The target is a GNAT family N-acetyltransferase from the Terrabacteria group, with this sequence: MKLEEIRERTPALLAKLVEVWEASVKATHHFLTEGERERIKTYVPLALQQVERLLAAWETPGKPLGFLGVSGDCLEMLFLSPQARCKGLGQRMLQRAIDEYGVTRLTVNQQNPQAVGFYRHMGFQITGSSPTDEQGGPYPLYAMSLPQGAPSPEGTSEKN

The starting design is a 64-residue minibinder: MPLPEDPADLGYVLMQLAELVARNPRQERFTATNRAGRPVTVSRETALREIFRAVREGYRFGEQ

Here is the predicted structure of the unmutated complex.
Amino acid sequence: MKLEEIRERTPALLAKLVEVWEASVKATHHFLTEGERERIKTYVPLALQQVERLLAAWETPGKPLGFLGVSGDCLEMLFLSPQARCKGLGQRMLQRAIDEYGVTRLTVNQQNPQAVGFYRHMGFQITGSSPTDEQGGPYPLYAMSLPQGAPSPEGTSEKN
Amino acid sequence: MPLPEDPADLGYVLMQLAELVARNPRQERFTATNRAGRPVTVSRETALREIFRAVREGYRFGEQ
Repeated sequence: MKLEEIRERTPALLAKLVEVWEASVKATHHFLTEGERERIKTYVPLALQQVERLLAAWETPGKPLGFLGVSGDCLEMLFLSPQARCKGLGQRMLQRAIDEYGVTRLTVNQQNPQAVGFYRHMGFQITGSSPTDEQGGPYPLYAMSLPQGAPSPEGTSEKN
Repeated sequence: MPLPEDPADLGYVLMQLAELVARNPRQERFTATNRAGRPVTVSRETALREIFRAVREGYRFGEQ
């Protein structure tokens, strides 16, 4: 198994990652209808092309097990094939994104408690929630963030 | 005017925005037409954020 930041996002590579996305969401996003999943699938190649950093995990050359995408300090995507789950791969990928890409925040669907638990295990804390997207968005979300290091010292800093 | 929670209308605009973003890599603002025929203009950043959100979390599309 090899983690690799993708330098050249060829159509053939992206098509393999779309397959990982599809298998992952079929196994984890039971709240989506087949029609909804097929509509979202048409956007996945664009998302893979446009995210600033794209990290893939390979079992062997040409066989992806998962990927994540980062823009700014935000984890935009993290998807694992079903057969790669529960083997520490997600933790290794996310830890690398935290350490090397500076990820500090994400959002996650409240209806995906396994993902919420995983992000809490990785040190993220819920910092906000939207029980229903008031702008007509698709699902209730948690906002989650990493703490930025030690708490600020209680203040004796200057100026009394 | 329709409520902000019309999933078919939002899905209609999002699909137009995705095509515009894909075809126009240097463009910073995009205008799509909603189902009522009115313009919806967004920044590239906003369009990408909605696309990433849909890919990550799912999106409710109404009856097609």

Two binder helices lie against the target's helical surface around Tyr43, Leu46 and Gln50. The second reaches the target's strands at Glu76 and Thr107, and the loop after it meets the target's Pro138 and Tyr139. Every structure and every effect on binding described here comes from computational prediction, not from measurement.

The first design puts phenylalanine in place of the binder's Ala22, histidine in place of Phe52 and isoleucine in place of Val55. Ala22 grazes the target's Leu46, Phe52 rests on its Ala47, Gln50, Val51 and Glu76, and Val55 sits among its Tyr43, Val44, Ala47 and Met77. Predicted affinity decreases. The pose changes, Phe22 and His52 find no stable partner, and Ile55 moves to the target's Leu46 and Gln50, suggesting that the second helix has lost its seat.

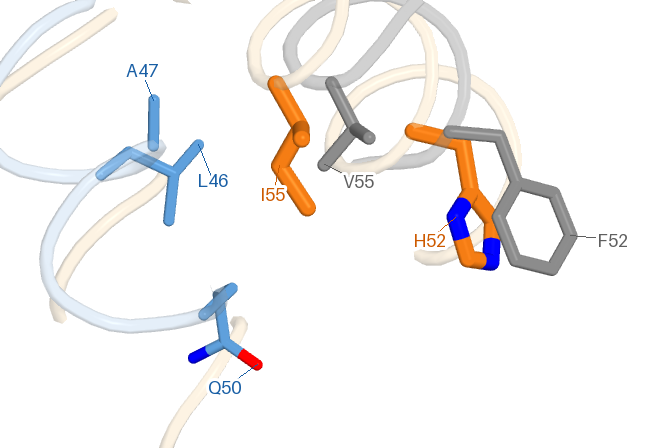
Isoleucine at 55 and histidine at 52 near the target's Leu46, Ala47 and Gln50, with the old binder overlaid on the new pose (old side chains gray, new orange, target blue). Here and below, any dashes link polar atoms that lie close in one sampled model; only those that persist from model to model count as bonds in the text.

Returning to the start, alanine goes in place of Leu10, which has no lasting contact, and methionine in place of Ile51, which touches the target's Leu46. The modelled interaction gets weaker. Met51 also reaches the target's Ala47 and Gln50, but the binder shifts and loses contacts elsewhere, perhaps to accommodate the longer side chain.

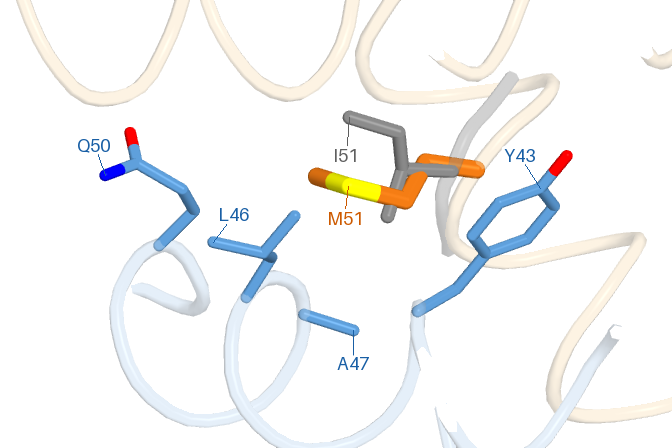
Methionine at 51 with the target's Tyr43, Leu46, Ala47 and Gln50.

Next come aspartate in place of Pro4, which lacks a stable contact, and asparagine in place of Phe52, on the target's Ala47 patch. Predicted affinity decreases sharply. Asp4 stays unengaged, while Asn52 only skims the surface in a shifted pose. A small amide probably cannot replace the ring's nonpolar packing.

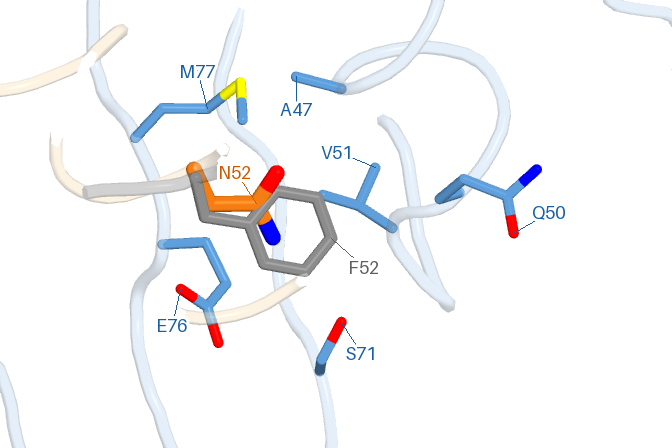
Asparagine at 52 with the target's Ala47, Val51, Glu76 and Met77.

Another design has isoleucine in place of Glu57, glutamine in place of Gly58 and methionine in place of Tyr59. Glu57 hydrogen-bonds to the backbone of the target's Asn109, Gly58 brushes its Leu32, Ile40 and Tyr139, and Tyr59 leans on its Pro138. The combination is computed to be strongly unfavorable. No reliable pose emerges, so contacts cannot explain the loss.

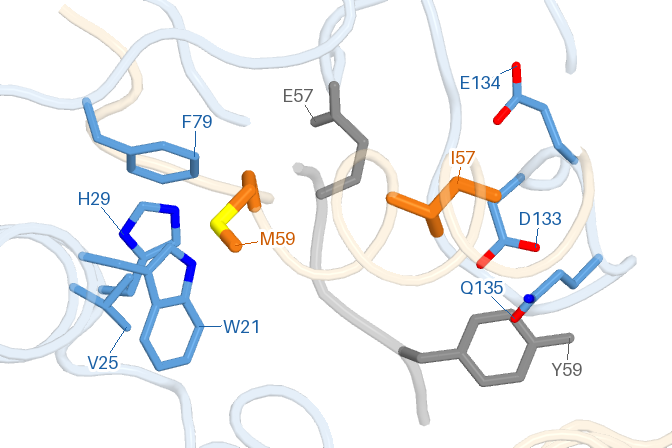
Isoleucine at 57 and methionine at 59, shown with the target's Trp21, His29, Phe79 and Asp133.

Now phenylalanine goes in place of the unengaged Leu10, isoleucine in place of Val21, which touches the target's Leu46, and aspartate in place of Glu57, beside its Asn109. Predicted affinity increases, making this the best design so far. Phe10 has no stable partner, but Ile21 extends to the target's Gln50. Asp57 keeps its bond to the target's Asn109 backbone and adds bonds from its own backbone to Asn109 and Tyr139. The shorter acid may let the chain settle closer, though any of the three could contribute.

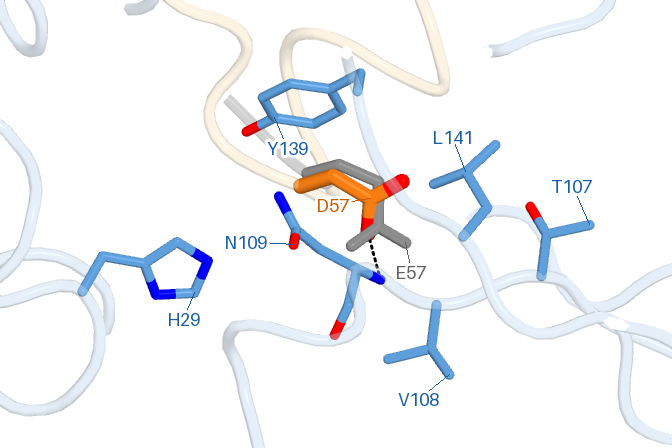
Aspartate at 57 with the target's Val108, Asn109, Tyr139 and Leu141.

On that background, glutamine is tried in place of Arg44, which hydrogen-bonds to the target's Gln50, and phenylalanine in place of Tyr59, now against its Tyr139. The modelled interaction gets stronger, and both carry forward. Gln44 gives up the bond, while Phe59 lies on the target's Gly137 and Pro138. That loop may offer a good surface for the ring.

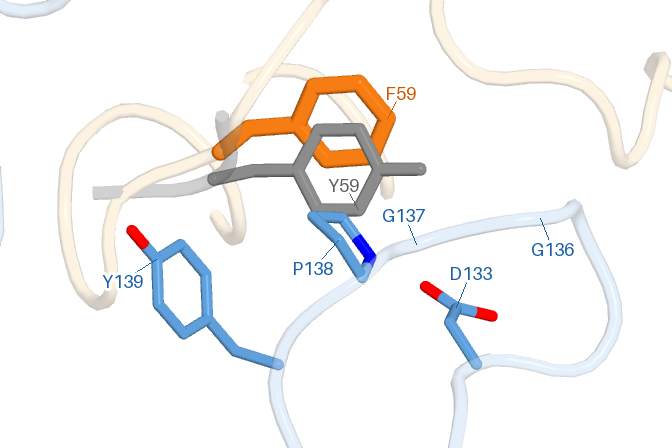
Phenylalanine at 59 with the target's Gly137, Pro138 and Tyr139.

The following design has proline in place of Met15, whose backbone bonds to the target's Tyr43, and glutamate in place of Asp57, bonded to its Asn109. There is a large decrease in predicted affinity. Pro15 hardly meets the target's Tyr43, and Glu57 keeps the side-chain bond to Asn109 but not the one from its own backbone. Proline may also distort the first helix, and the two effects cannot be separated.

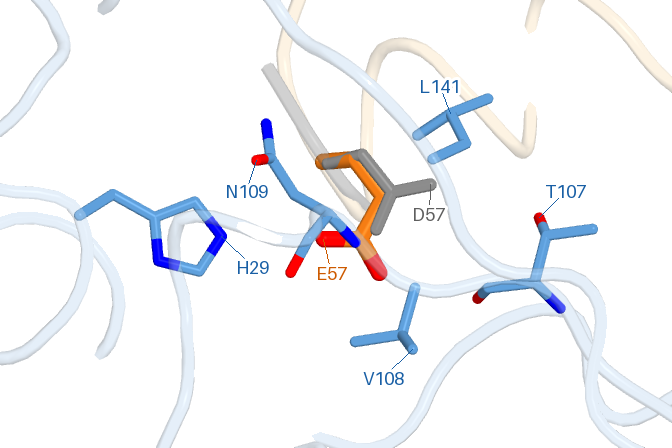
Glutamate at 57 with the target's Thr107, Val108, Asn109 and Leu141.

Then arginine goes in place of the unengaged Gln44, valine in place of Ala54, which grazes the target's Ile40, and arginine in place of Phe59, on its Gly137 and Pro138. This set is computed to be favorable and becomes the best design so far, the parent of the designs that follow. Arg44 restores the bond to the target's Gln50, and Val54 packs against its Ile40, plausibly filling a nonpolar gap. Arg59 covers the same loop residues, so that contact does not seem to require a ring.

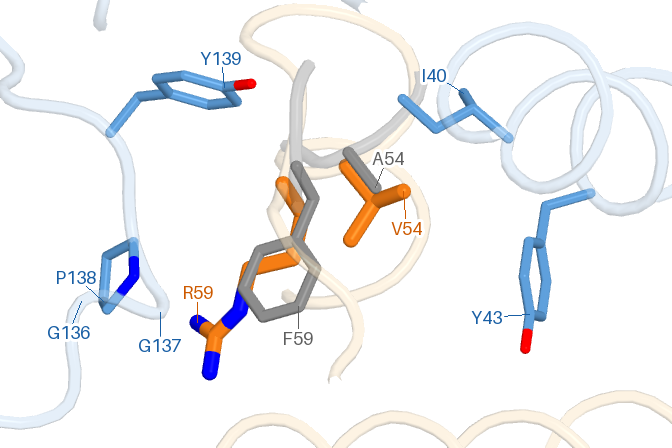
Arginine at 59 and valine at 54 with the target's Ile40, Gly137 and Pro138.

Consider tyrosine in place of Arg44, bonded to the target's Gln50, with histidine in place of Arg56. Arg56 forms a salt bridge with the target's Glu76 and hydrogen bonds with its Thr107. Predicted affinity decreases. Tyr44 preserves its bond, and His56 finds the target's Tyr119 but loses the salt bridge. Histidine, shorter and mostly neutral, is probably a poorer partner for the acid.

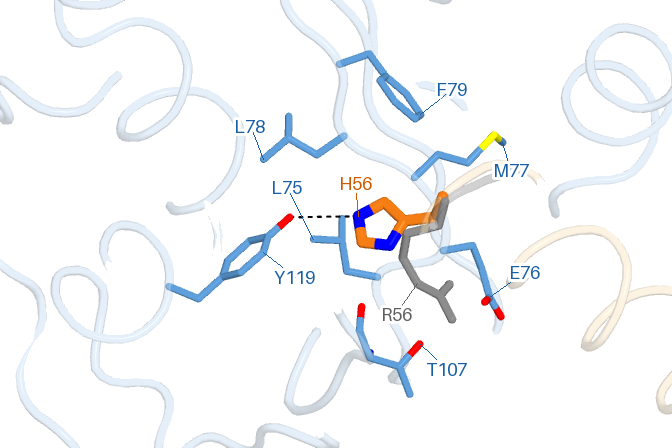
Histidine at 56 with the target's Glu76, Phe79, Thr107 and Tyr119.

Another combination is glutamate in place of Pro7, threonine in place of Phe52 and glutamine in place of Phe61. Pro7 touches the target's Gln135 and Gly137, Phe52 its Ala47, Val51 and Glu76, and Phe61 its Arg39, Ile40 and Tyr43. The modelled interaction weakens. Glu7 disengages, Thr52 bonds to the target's Gln50 but covers less, and Gln61 trades the target's Tyr43 for Glu36. The new hydrogen bonds apparently do not repay the lost packing.

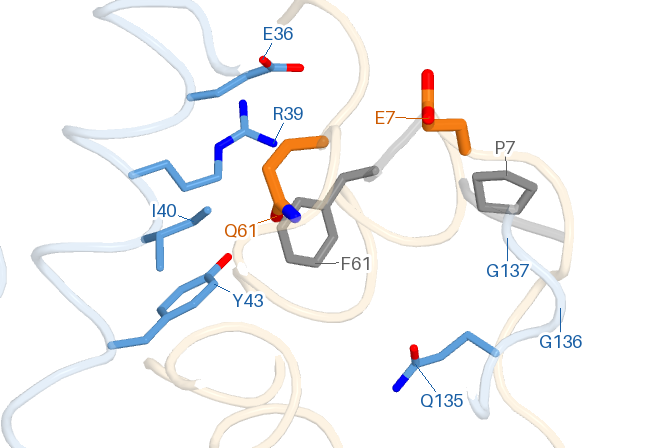
Glutamine at 61 and glutamate at 7 with the target's Glu36, Arg39, Tyr43 and Gln135.

Next, leucine goes in place of Pro7, by the target's Gln135, serine in place of Phe52, on its Ala47, and glutamate in place of Asp57, bonded to its Thr107 and Asn109. The result is computed to be very unfavorable. The pose shifts, Leu7 and Ser52 make little or no contact, and Glu57 merely rests on the target's Asn109. Two likely anchors loosen together.

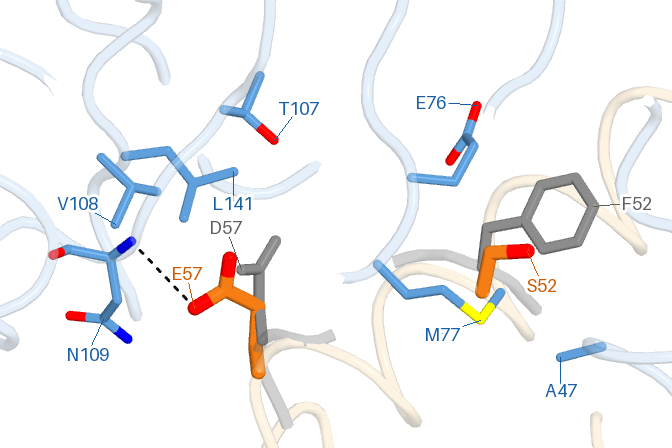
Glutamate at 57 and serine at 52 with the target's Ala47, Glu76, Thr107 and Asn109.

A further design has alanine in place of Glu5, serine in place of Asp57 and tyrosine in place of Phe61. Glu5 lies near the target's like-charged Asp133, Asp57 bonds to its strand residues, and Phe61 meets its Arg39, Ile40 and Tyr43. Predicted affinity goes down. The repulsion disappears and Tyr61 bonds to the target's Tyr43, but the binder shifts and Ser57 only grazes the target's His29. Losing the aspartate's bonds may outweigh the gains.

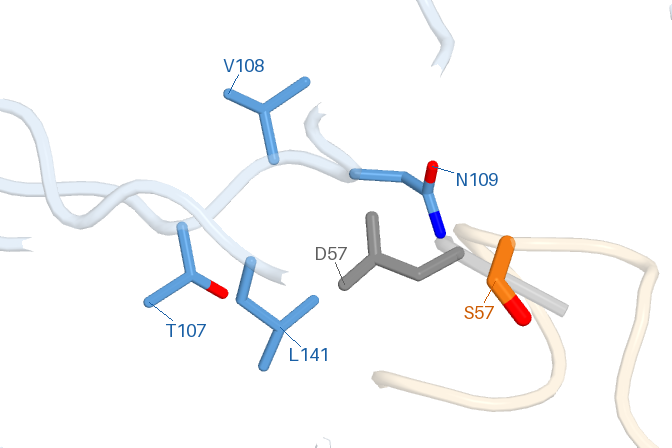
Serine at 57 with the target's Thr107, Val108, Asn109 and Leu141.

Aspartate in place of Glu5, near the target's Asp133, is then paired with lysine in place of both Leu14 and Ala18, which pack against its Tyr43. The modelled interaction gets much weaker. Asp5 has no stable contact, Lys14 nearly leaves the target's Tyr43, and Lys18 bonds to its Thr42 as the pose shifts. Long, charged side chains probably suit this aromatic surface poorly.

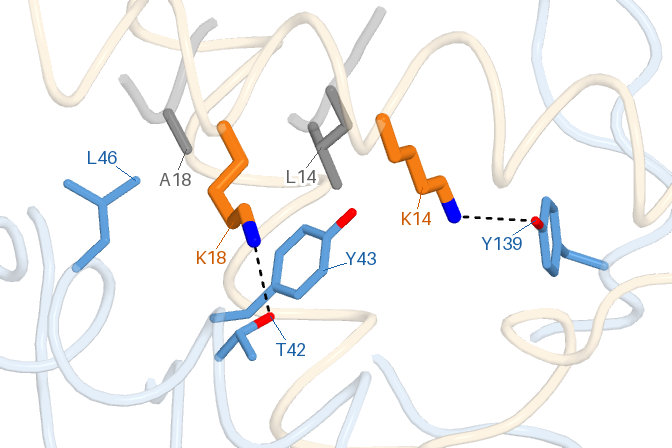
Lysines at 14 and 18 with the target's Thr42, Tyr43 and Leu46.

Now serine goes in place of Asp6, which brushes the target's Gln135, methionine in place of Arg59, on its Gly137 and Pro138, and valine in place of Phe61, on its Arg39, Ile40 and Tyr43. Predicted affinity decreases. Ser6 is unengaged, Met59 leaves its loop partners, and Val61 loses the target's Ile40, so reduced packing is a plausible cause.

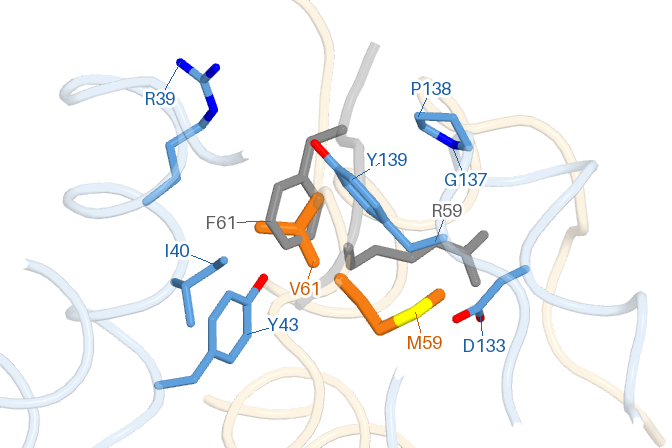
Methionine at 59 and valine at 61 with the target's Arg39, Ile40, Tyr43 and Pro138.

Another design places tryptophan in place of both Met15 and Arg60, and methionine in place of Phe61. Met15 and Phe61 contact the target's Tyr43, while Arg60 hydrogen-bonds to the backbone of its Gly136 to Pro138 loop. Predicted affinity is essentially unchanged, and the substitutions are not kept. Trp15 packs against the target's Thr42 and Tyr43, Trp60 against its Glu36 and Tyr139, and Met61 against its Arg39 and Tyr43. Added packing may offset the lost loop bonds.

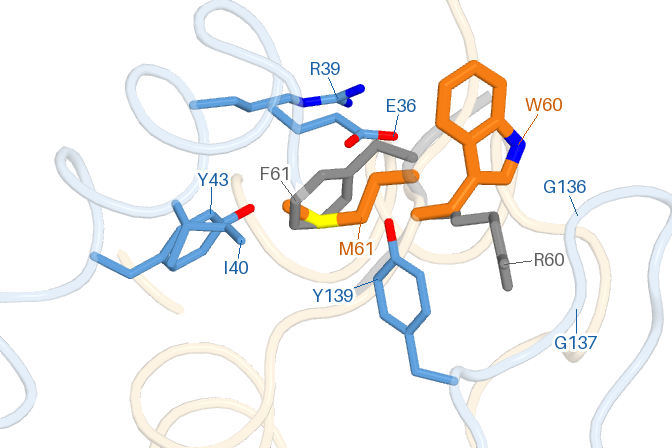
Tryptophan at 60 and methionine at 61 with the target's Glu36, Arg39, Tyr43 and Tyr139.

Then comes serine in place of Glu5, near the target's Asp133, with valine in place of both Ile51 and Phe52, which share its Ala47. This is computed to be strongly unfavorable. Ser5 bonds to the target's Gln135 backbone and the binder's Val51 stays packed, but Val52 does not reach the target's Val51. Being hydrophobic may not suffice at position 52 without the ring's size.

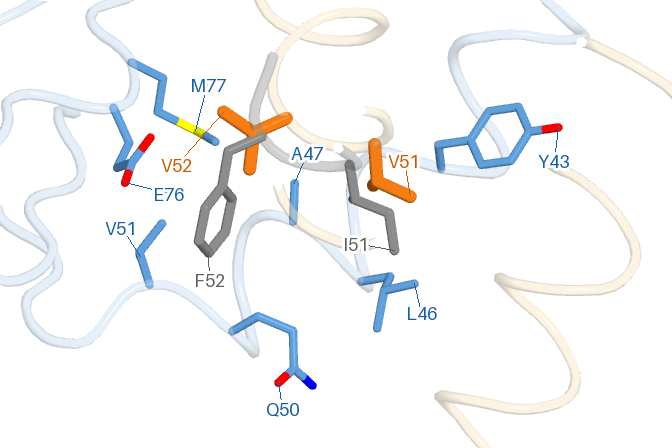
Valines at 51 and 52 with the target's Tyr43, Ala47, Val51 and Glu76.

Valine in place of Ala18, on the target's Tyr43, is combined with lysine in place of Leu48, on its Gln50. The modelled interaction gets weaker. Val18 adds the target's Leu46, but Lys48 scarcely meets Gln50, and the binder's Met15 loses its backbone bond to the target's Tyr43. Either crowding at 18 or lost packing at 48 could be responsible.

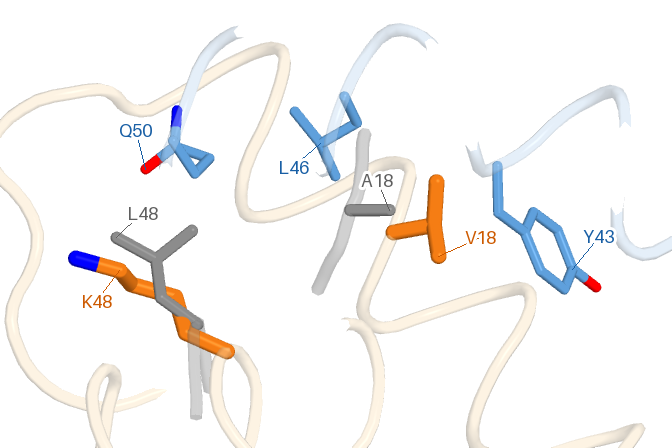
Valine at 18 and lysine at 48 with the target's Tyr43, Leu46 and Gln50.

The next design has isoleucine in place of Phe52, serine in place of Val55 and histidine in place of Arg56. Together the old residues span the target's Ala47, Val44, Met77 and Glu76. Predicted affinity decreases greatly. No dependable pose is found, so the individual effects cannot be read from contacts.

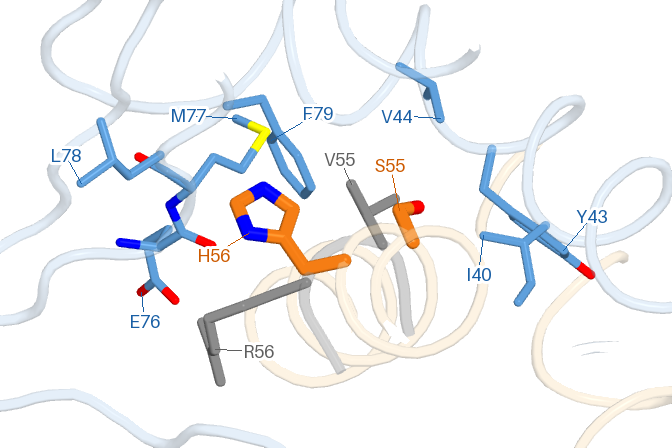
Histidine at 56 and serine at 55, overlaid on the earlier pose, with the target's Tyr43, Val44, Glu76 and Met77.

The best design overall carries Phe10, Ile21, Val54, Asp57 and Arg59, with Arg44 restored. Its modelled interface is confident, and its predicted affinity is far above that of the start. Its sequence is: MPLPEDPADFGYVLMQLAELIARNPRQERFTATNRAGRPVTVSRETALREIFRVVRDGRRFGEQ

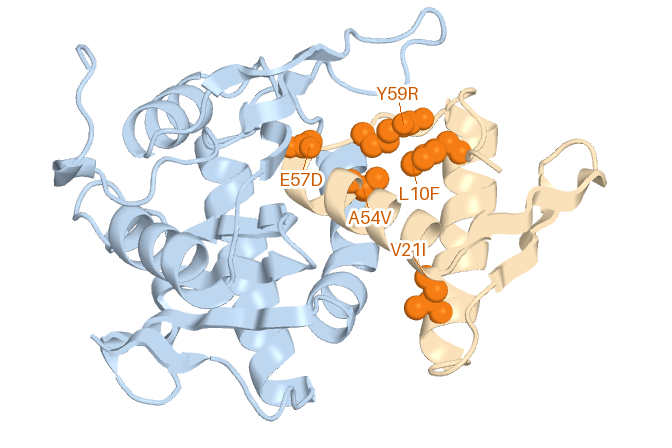
The final complex, with the target pale blue, the binder pale orange and side chains that differ from the start as orange spheres.

Because substitutions came in groups, what this target wants is an inference. The predictions favor a binder anchored by its second helix: phenylalanine at 52 over the target's Ala47 and Val51, valine at 55 against its Val44 and Met77, arginine at 56 paired with its Glu76, and aspartate at 57 bonded to its Thr107 and Asn109. They also favor nonpolar binder residues at 14, 18, 21, 48, 51, 54 and 61 along the target's helical surface from Ile40 to Gln50, and arginine or phenylalanine at 59 on its Gly137 and Pro138. Binder positions 15, 60 and 61 appear to tolerate other large hydrophobic side chains. The predictions argue against shrinking Phe52, replacing Arg56 or Asp57, and putting proline or lysine on the binder's helical contact face.